# A Three-Helix Minibinder on a Bacterial Aminotransferase

The target is a branched-chain-amino-acid aminotransferase from bacteria; the sequence shown may be one domain of it.

Target sequence: MVAAWEWGAYLGAENLKRGIRVRISSFTRHHVNAAMCKAKANGNYINSMLALQEALTGGYDEAVLLDTEGFVAEGSGENIFIVRRGVIYTPDLSSALEGITRETILELADELGFVVKEKRITRDELYVADEAFFTGTAAEVTPIREVDDRTIGAGGRGPITEKLQALFFEQVQGRRSAHPDWLTLVR

Starting binder sequence: DQELYKEILDFVVNLFRLMKENGIEPDEEFLRFIFRLIKEGGKKYPDYATDLLIRLQMIEASQ

In silico complex, binder last:
């Protein structure tokens, strides 16, 4: 198997199926315009690392950071998506960093016929989502089963997350040749 | 193991300091490596991972 991330050498296999436990961080993602300065860009990644360690110390697997206005921004190095009533939502680029994996998921969702909307997401919208997942960690799609000890949806990988995850792994393995230019981006 | 983890973290701190002293920003690969170190060791050795982050923050603040 080409990708070691597929099997239980990590928590990944179990996490990819069950999903992970997440904590909303006390650390804030800085405003996008403020991050254009190199010093402020450096501060953003340190805040993300601090948020990750905060969550790990608390017994969680990952953190979610809010932006300075209190909207859901991203994980500590990952983009976040939620599903509500069959529609996929992800924070717009004013709240979240652009990422190759994020763009790949948007393309795959369109290919599967899912509706995706980019908007600011409130804390409450995350708590009541039918599904939630991260993208961007080692080319993974990781379901979120809990946020702040609150169960997300049914408490595991949801059906839309599962379909996106399966298709993403297929593309990473190079078995789907429909997007030759996309394979360059996923790398 | 614990000693190797600490040595790697100390190396990361020293490299980050040298980057900042020379006006070099960390690239994506270096940052990804730090995130991996935290993910792999932050639950098992939280004091070391926390110390790493405090030291990085102090170096950043000294600009």
């Amino acid at each position: 198997m080409v990708a070691a991330w597929e099997w239980g050498a990590y928590l990944g296999a179990e996490n990819l199926k069950r999903g992970i436990r997440v904590r909303i961080s006390s650390f804030t993602r800085h405003h996008v315009n403020a991050a254009m300065c190199k010093a402020k860009a450096n501060g953003n990644y340190i805040n993300s690392m601090l948020a990750l360690q905060e969550a790990l110390t608390g017994g969680y697997d990952e953190a979610v950071l809010l932006d300075t206005e209190g909207f859901v921004a991203e994980g500590s190095g990952e983009n976040i998506f939620i599903v509500r009533r069959g529609v996929i939502y992800t924070p717009d680029l004013s709240s979240a960093l652009e990422g190759i994996t994020r763009e790949t998921i948007l393309e795959l969702a369109d290919e599967l016929g899912f509706v995706v909307k980019e908007k600011r997401i409130t804390r409450d919208e995350l708590y009541v989502a039918d599904e939630a997942f991260f993208t961007g960690t080692a080319a993974e799609v990781t379901p979120i089963r809990e946020v702040d000890d609150r169960t997300i949806g049914a408490g595991g990988r949801g059906p839309i997350t599962e379909k996106l995850q399966a298709l993403f792994f297929e593309q990473v393995q190079g078995r789907r040749s429909a997007h030759p230019d996309w394979l360059t981006l996923v790398r | 193991d614990q000693e190797l983890y600490k040595e790697i973290l100390d190396f990361v701190v020293n490299l980050f300091r040298l980057m900042k002293e020379n006006g070099i920003e960390p690239d994506e690969e270096f940052l990804r490596f730090i995130f991996r170190l935290i993910k792999e060791g932050g639950k098992k050795y939280p004091d070391y991972a926390t110390d790493l982050l405090i030291r990085l923050q102090m170096i950043e603040a000294s600009q």

Every structure and every verdict on binding below was computed; nothing was measured in the laboratory.

## The Second Helix, from Its Middle to Its Lysine End

The first variant carried F35E, in the middle of the binder's second helix. Phe35 had packed on the target's Ser48, Met49 and Ser76. The mutation is predicted to impair binding relative to the starting design, which stayed the running best. Glu35 formed a hydrogen bond to the target's Tyr45 but lost all three packing contacts. Binder Ile38 also lost its contact with Met49. A likely reason is that a charged side chain is a poor replacement for an aromatic ring beside nonpolar Met49.

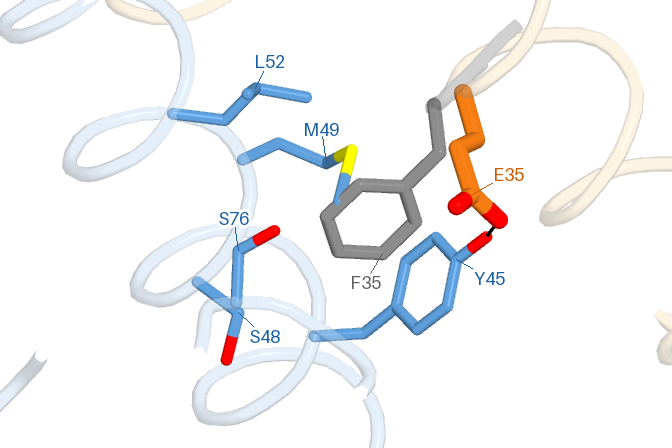
Close-up of F35E, with the binder's old side chain in gray, the new one in orange, and the target's Tyr45, Ser48, Met49, Leu52 and Ser76 in blue. Throughout, dashed lines are the polar contacts of just the one model drawn; the text follows the consensus of the predictions, so the two can differ.

K43Y lay near the end of the same helix. Lys43 had packed on the target's Leu56, hydrogen-bonded to the backbone of Tyr60 and formed a salt bridge with Asp61. By the model, this variant is far less likely to bind than the starting design, which was kept. No dependable placement emerged for the complex, so new contacts cannot be read. Tyrosine has no positive charge to pair with Asp61, which probably contributed.

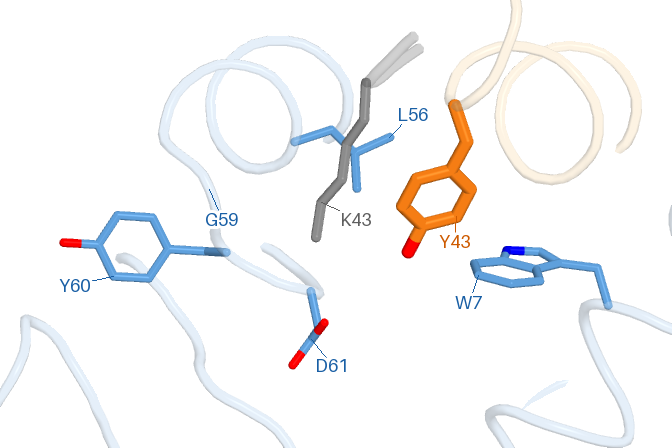
Close-up of K43Y, with the target's Trp7, Leu56, Gly59, Tyr60 and Asp61.

L31F changed a residue nearer the start of the second helix, where Leu31 had packed on the target's Tyr45 and Met49. The predicted effect is positive, and the variant became the running best. Phe31 kept both contacts and added Asn42, while the binder's unchanged Phe35 gained packing on the target's Leu52. The larger aromatic side chain probably covers more of this surface.

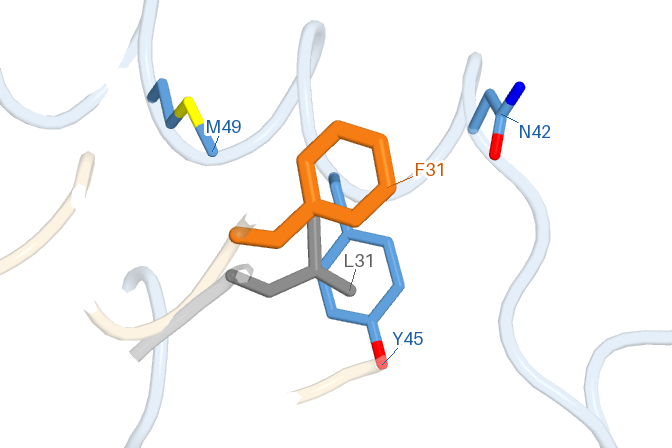
Close-up of L31F, with the target's Asn42, Tyr45 and Met49.

## The Charged and Polar Rim

The next variant joined three mutations, E25Q/K39R/E60D. In the running best, Glu25, in the loop before the second helix, made only slight contact with the target's Asn42. Lys39, on the second helix, packed on Leu52 and formed a salt bridge with Glu78. Glu60, on the third helix, hydrogen-bonded to Asn42 and packed on Asn42 and Ile46. Predicted affinity is higher for the trio, and all three mutations were carried forward. Gln25 hydrogen-bonded to Asn42. Arg39 formed salt bridges with both Glu62 and Glu78, hydrogen bonds to Tyr10 and Ser76, and packing on Tyr10 and Leu52. Asp60 kept its hydrogen bond and its contact with Ile46. Arginine's wider spread of polar contacts beside two acidic residues may explain much of the gain, but the three changes were not separated.

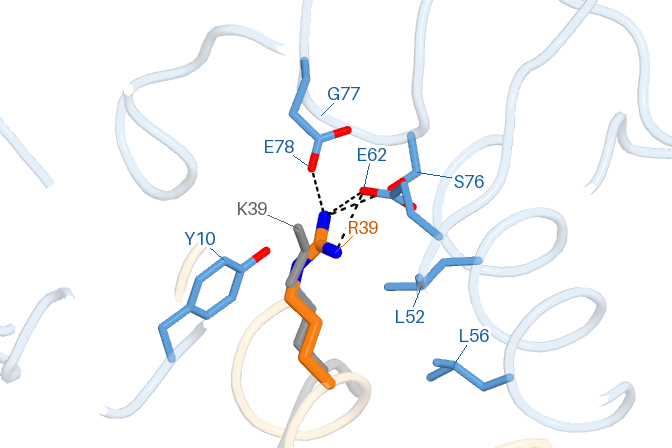
Close-up of K39R, with the target's Tyr10, Leu52, Leu56, Glu62, Ser76, Gly77 and Glu78.

E29Y/R39K/D60V came next. Glu29, on the second helix, had no steady contact with the target; Arg39 and Asp60 held the contacts just described. Together the mutations are predicted to be deleterious, and the running best was unchanged. Tyr29 found no steady contact either. Lys39 kept Leu52 and Glu78 but lost Glu62, Tyr10 and Ser76, and Val60 kept Ile46 but lost the hydrogen bond to Asn42. The lost polar contacts fit the result, though their shares cannot be divided.

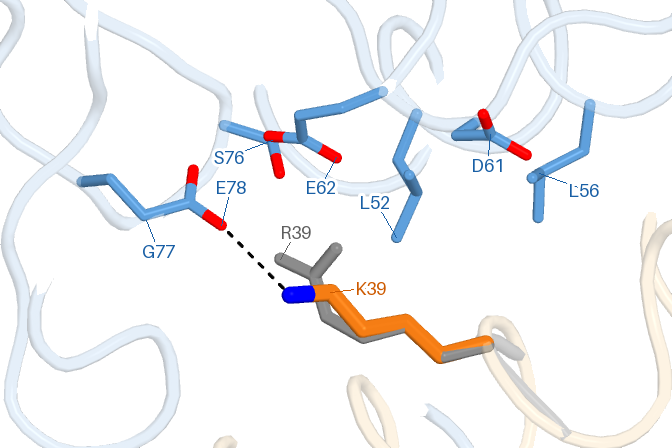
Close-up of R39K, with the target's Leu52, Leu56, Asp61, Glu62, Ser76, Gly77 and Glu78.

## The Face Toward Asn42 and Tyr45

D27N/F31H/T50R touched three regions. Asp27, in the loop, had no steady contact; Phe31 packed on the target's Asn42, Tyr45 and Met49; Thr50, on the third helix, only grazed Gln53. Predicted affinity is far lower than for the running best, which was retained. His31 still packed on Tyr45 and Met49 and hydrogen-bonded to Asn42, but binder Asp60 lost its own hydrogen bond to that residue. Asn27 and Arg50 added nothing notable. Histidine is smaller and more polar than phenylalanine, which may weaken the packing, yet the contacts alone do not account for so large a drop.

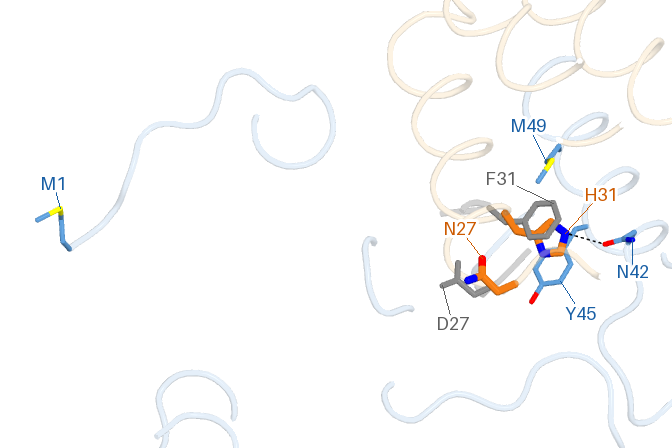
Close-up of F31H and D27N, with the target's Met1, Asn42, Tyr45 and Met49.

R32M replaced a residue on the second helix that had no steady contact with the target. The mutation is predicted to be neutral, so the running best stayed as it was. Met32 did pack on Tyr45; one added nonpolar contact apparently made little difference by itself.

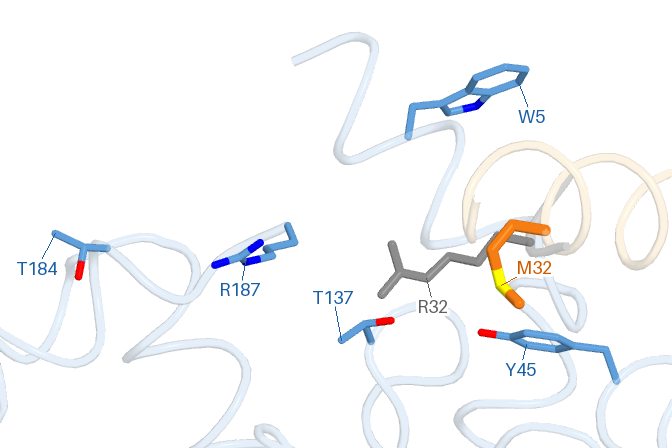
Close-up of R32M, with the target's Trp5, Tyr45, Thr137, Thr184 and Arg187.

The same mutation returned in F11A/R32M/F33Y/K43R. Phe11, on the first helix, and Arg32 and Phe33, on the second, had no steady target contacts, while Lys43 held Leu56, the backbone of Tyr60 and Asp61. This variant is more likely to bind, by the model, and all four mutations entered the running best. Met32 again packed on Tyr45, and Ala11 and Tyr33 stayed without steady contacts. Arg43 kept the hydrogen bond to the Tyr60 backbone and the salt bridge with Asp61, but not the packing on Leu56. The preserved positive charge suits Asp61, but the contacts do not show where the gain came from.

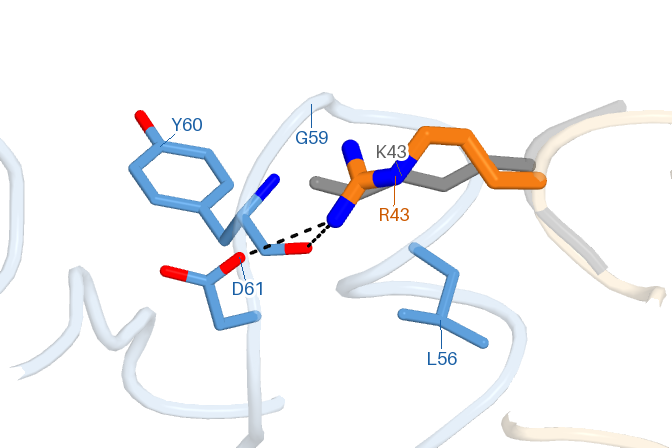
Close-up of K43R, with the target's Leu56, Gly59, Tyr60 and Asp61.

## The Third Helix and Its Neighbors

F31I/L53F/L56I/Q57L combined one mutation on the second helix with three on the third. Phe31 packed on the target's Asn42, Tyr45 and Met49; the binder's Leu53 on Met49, Leu50 and Gln53; and its Leu56 on Ile46. Gln57 lightly met Ile46 and Leu50. The predicted effect is strongly negative, and the running best was kept. The model gave no trustworthy arrangement from which to read contacts. A bulkier ring at position 53 and the loss of one at position 31 may both have disturbed the packing.

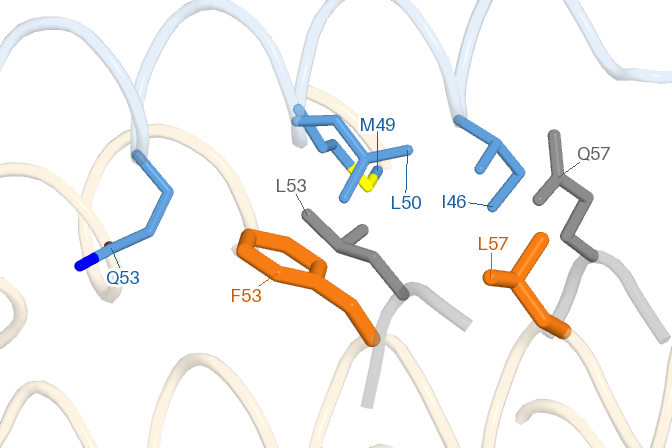
Close-up of L53F and Q57L, with the target's Ile46, Met49, Leu50 and Gln53.

F16Y/L53F/D60H followed. Phe16, on the first helix, packed on Asn42; Leu53 held the contacts described above; Asp60 hydrogen-bonded to Asn42 and packed on Ile46. The variant is predicted to bind far more weakly than the running best, which remained in place. The interface could not be placed with confidence. The larger side chain at position 53 is again a plausible cause, but not an isolated one.

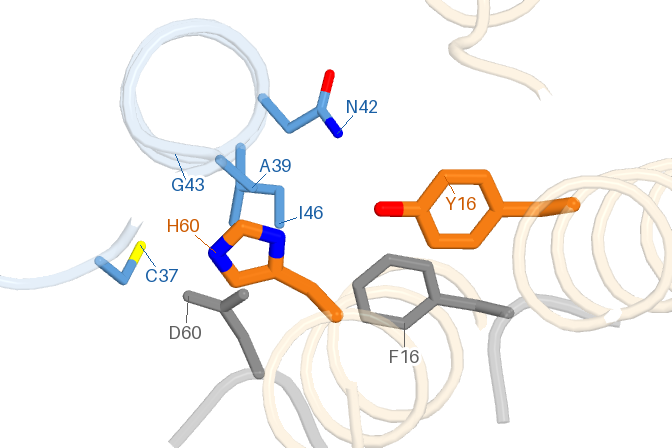
Close-up of D60H and F16Y, with the target's Cys37, Ala39, Asn42, Gly43 and Ile46.

R39K/R43E/A49E/D60K changed several charges. Arg39 packed on Leu52, hydrogen-bonded to Ser76 and paired with Glu62 and Glu78. Arg43 paired with Asp61 and hydrogen-bonded to the Tyr60 backbone. Ala49, on the third helix, packed on Gln53, and Asp60 held Asn42 and Ile46. Binding is predicted to be severely impaired, and the running best did not change. No reliable pose was found. Glu43 would set a negative charge near Asp61, a likely source of repulsion.

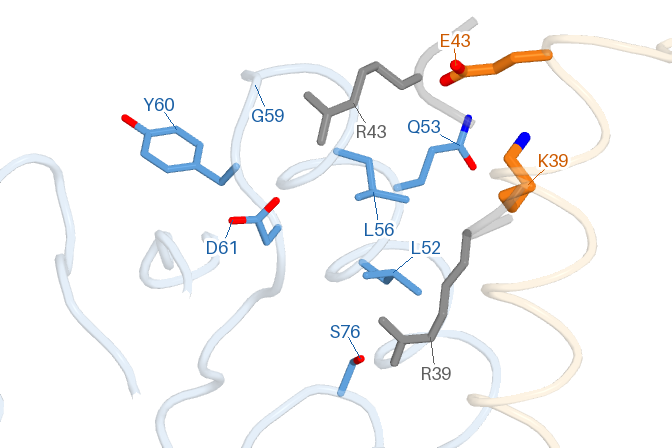
Close-up of R39K and R43E, with the target's Leu52, Gln53, Leu56, Gly59, Tyr60, Asp61 and Ser76.

L52F altered a third-helix residue of the binder with no steady target contact. Predicted affinity is about the same, and the running best was retained. Phe52 also made no steady contact. Elsewhere, binder Pro46 gained packing on Thr57 while Ile38 lost Met49, small shifts that offer no clear lesson.

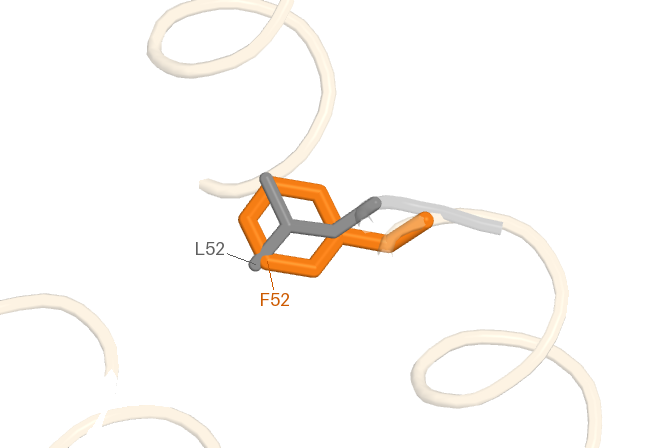
Close-up of L52F, where no target residue is close enough to be drawn.

E40I/R43S/L53F spanned both helices. Glu40 had no steady contact, Arg43 held Asp61 and the Tyr60 backbone, and Leu53 packed on Met49, Leu50 and Gln53. By the model, this variant is much less likely to bind than the running best, which stood. Its contacts could not be resolved. Serine cannot supply the charge that pairs with Asp61, a probable handicap alongside the change at position 53.

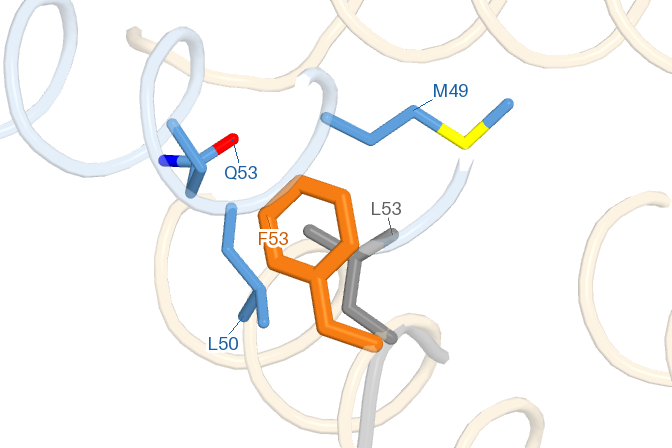
Close-up of L53F, with the variant laid onto the earlier design's pose and the target's Met49, Leu50 and Gln53.

F35Y/P46A/L53G left a readable interface. Phe35 had packed on Ser48, Met49, Leu52 and Ser76, Pro46 had only brushed Gln53 and Thr57, and Leu53 had its usual three contacts. The trio is predicted to be highly deleterious, leaving the running best in place. Tyr35 kept all its packing and added hydrogen bonds to the backbones of Tyr45 and Ser76, and Ala46 changed little. Gly53 merely skimmed Ile46 and Leu50. Glycine has no side chain to fill leucine's place, so the lost packing there is the likeliest reason.

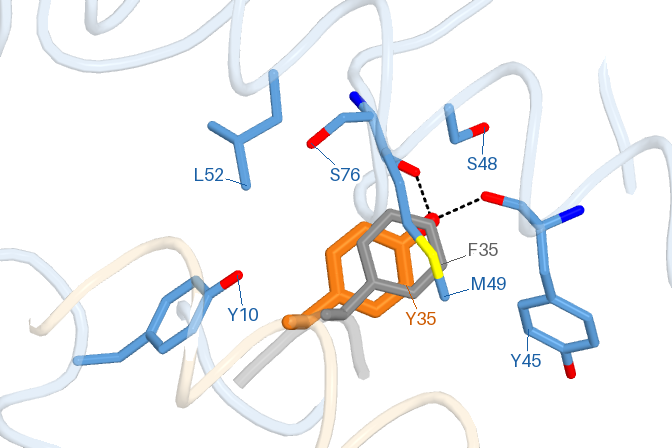
Close-up of F35Y, with the target's Tyr10, Tyr45, Ser48, Met49, Leu52 and Ser76.

Q25F/P26Y/L53K paired two loop mutations with one on the third helix. Gln25 packed on Lys38 and hydrogen-bonded to Asn42, Pro26 made slight contact with Asn42, and Leu53 packed as before. Predicted affinity is much lower, and the running best was not replaced. The model offered no firm pose. Lysine's charge is ill suited to Leu53's partly nonpolar surroundings, and phenylalanine cannot replace glutamine's side-chain hydrogen bonding; either could have contributed.

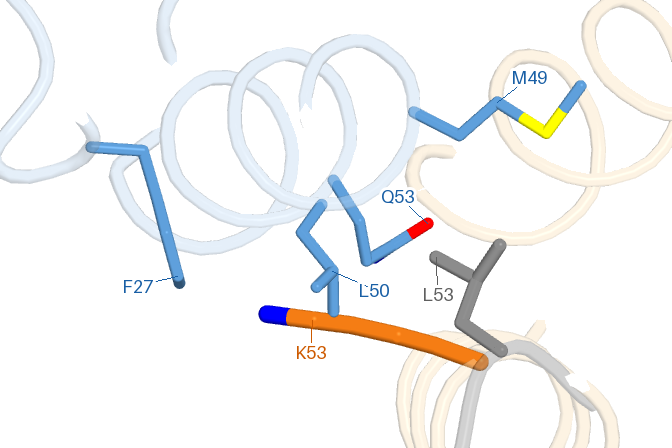
Close-up of L53K, with the variant laid onto the earlier design's pose and the target's Phe27, Met49, Leu50 and Gln53.

The overall best was therefore the variant that introduced F11A/R32M/F33Y/K43R on top of L31F and E25Q/K39R/E60D. It is predicted to bind far better than the starting design.

Final binder sequence: DQELYKEILDAVVNLFRLMKENGIQPDEEFFMYIFRLIREGGRKYPDYATDLLIRLQMIDASQ

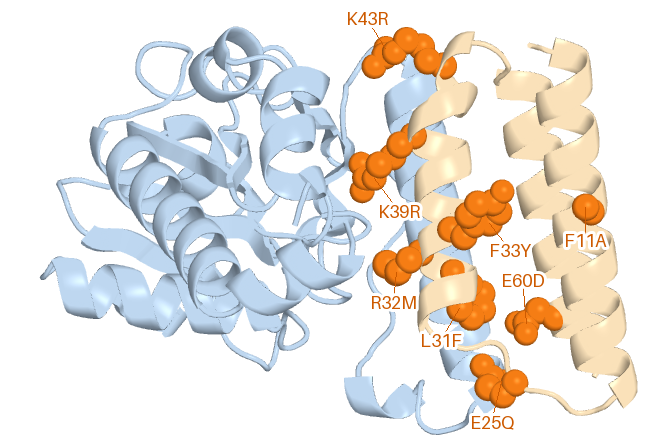
The whole final complex, with the target in pale blue, the binder in pale orange, and the side chains that differ from the start as orange spheres.

## What This Target Wants from a Binder

The predictions favor a second helix that lays nonpolar side chains along the target's Tyr45, Met49 and Leu52. Position 31 favors phenylalanine: it surpassed leucine in a direct comparison, while histidine and isoleucine appeared only in losing combinations. Position 35 also favors phenylalanine over glutamate; tyrosine there remains unresolved, because it was tried only alongside L53G. Methionine at position 32 can touch Tyr45, but was neutral alone.

Toward the helix's end, the target's acidic Glu62, Glu78 and Asp61 call for positive charge. Arginine at position 39 reached more partners than lysine, although no variant isolated that exchange. Position 43 favors lysine or arginine. Tyrosine there was strongly unfavorable by itself, and serine and glutamate appeared only in failed combinations.

On the third helix, leucine at position 53 is the prudent choice. Phenylalanine, glycine and lysine all accompanied large predicted losses, though never alone. Near Asn42, glutamine at position 25 and aspartate at position 60 offer suitable polar contacts, with their individual worth still unproven. The main things to avoid are negative charge against the Met49 surface, loss of positive charge near Asp61, and casual changes to Leu53.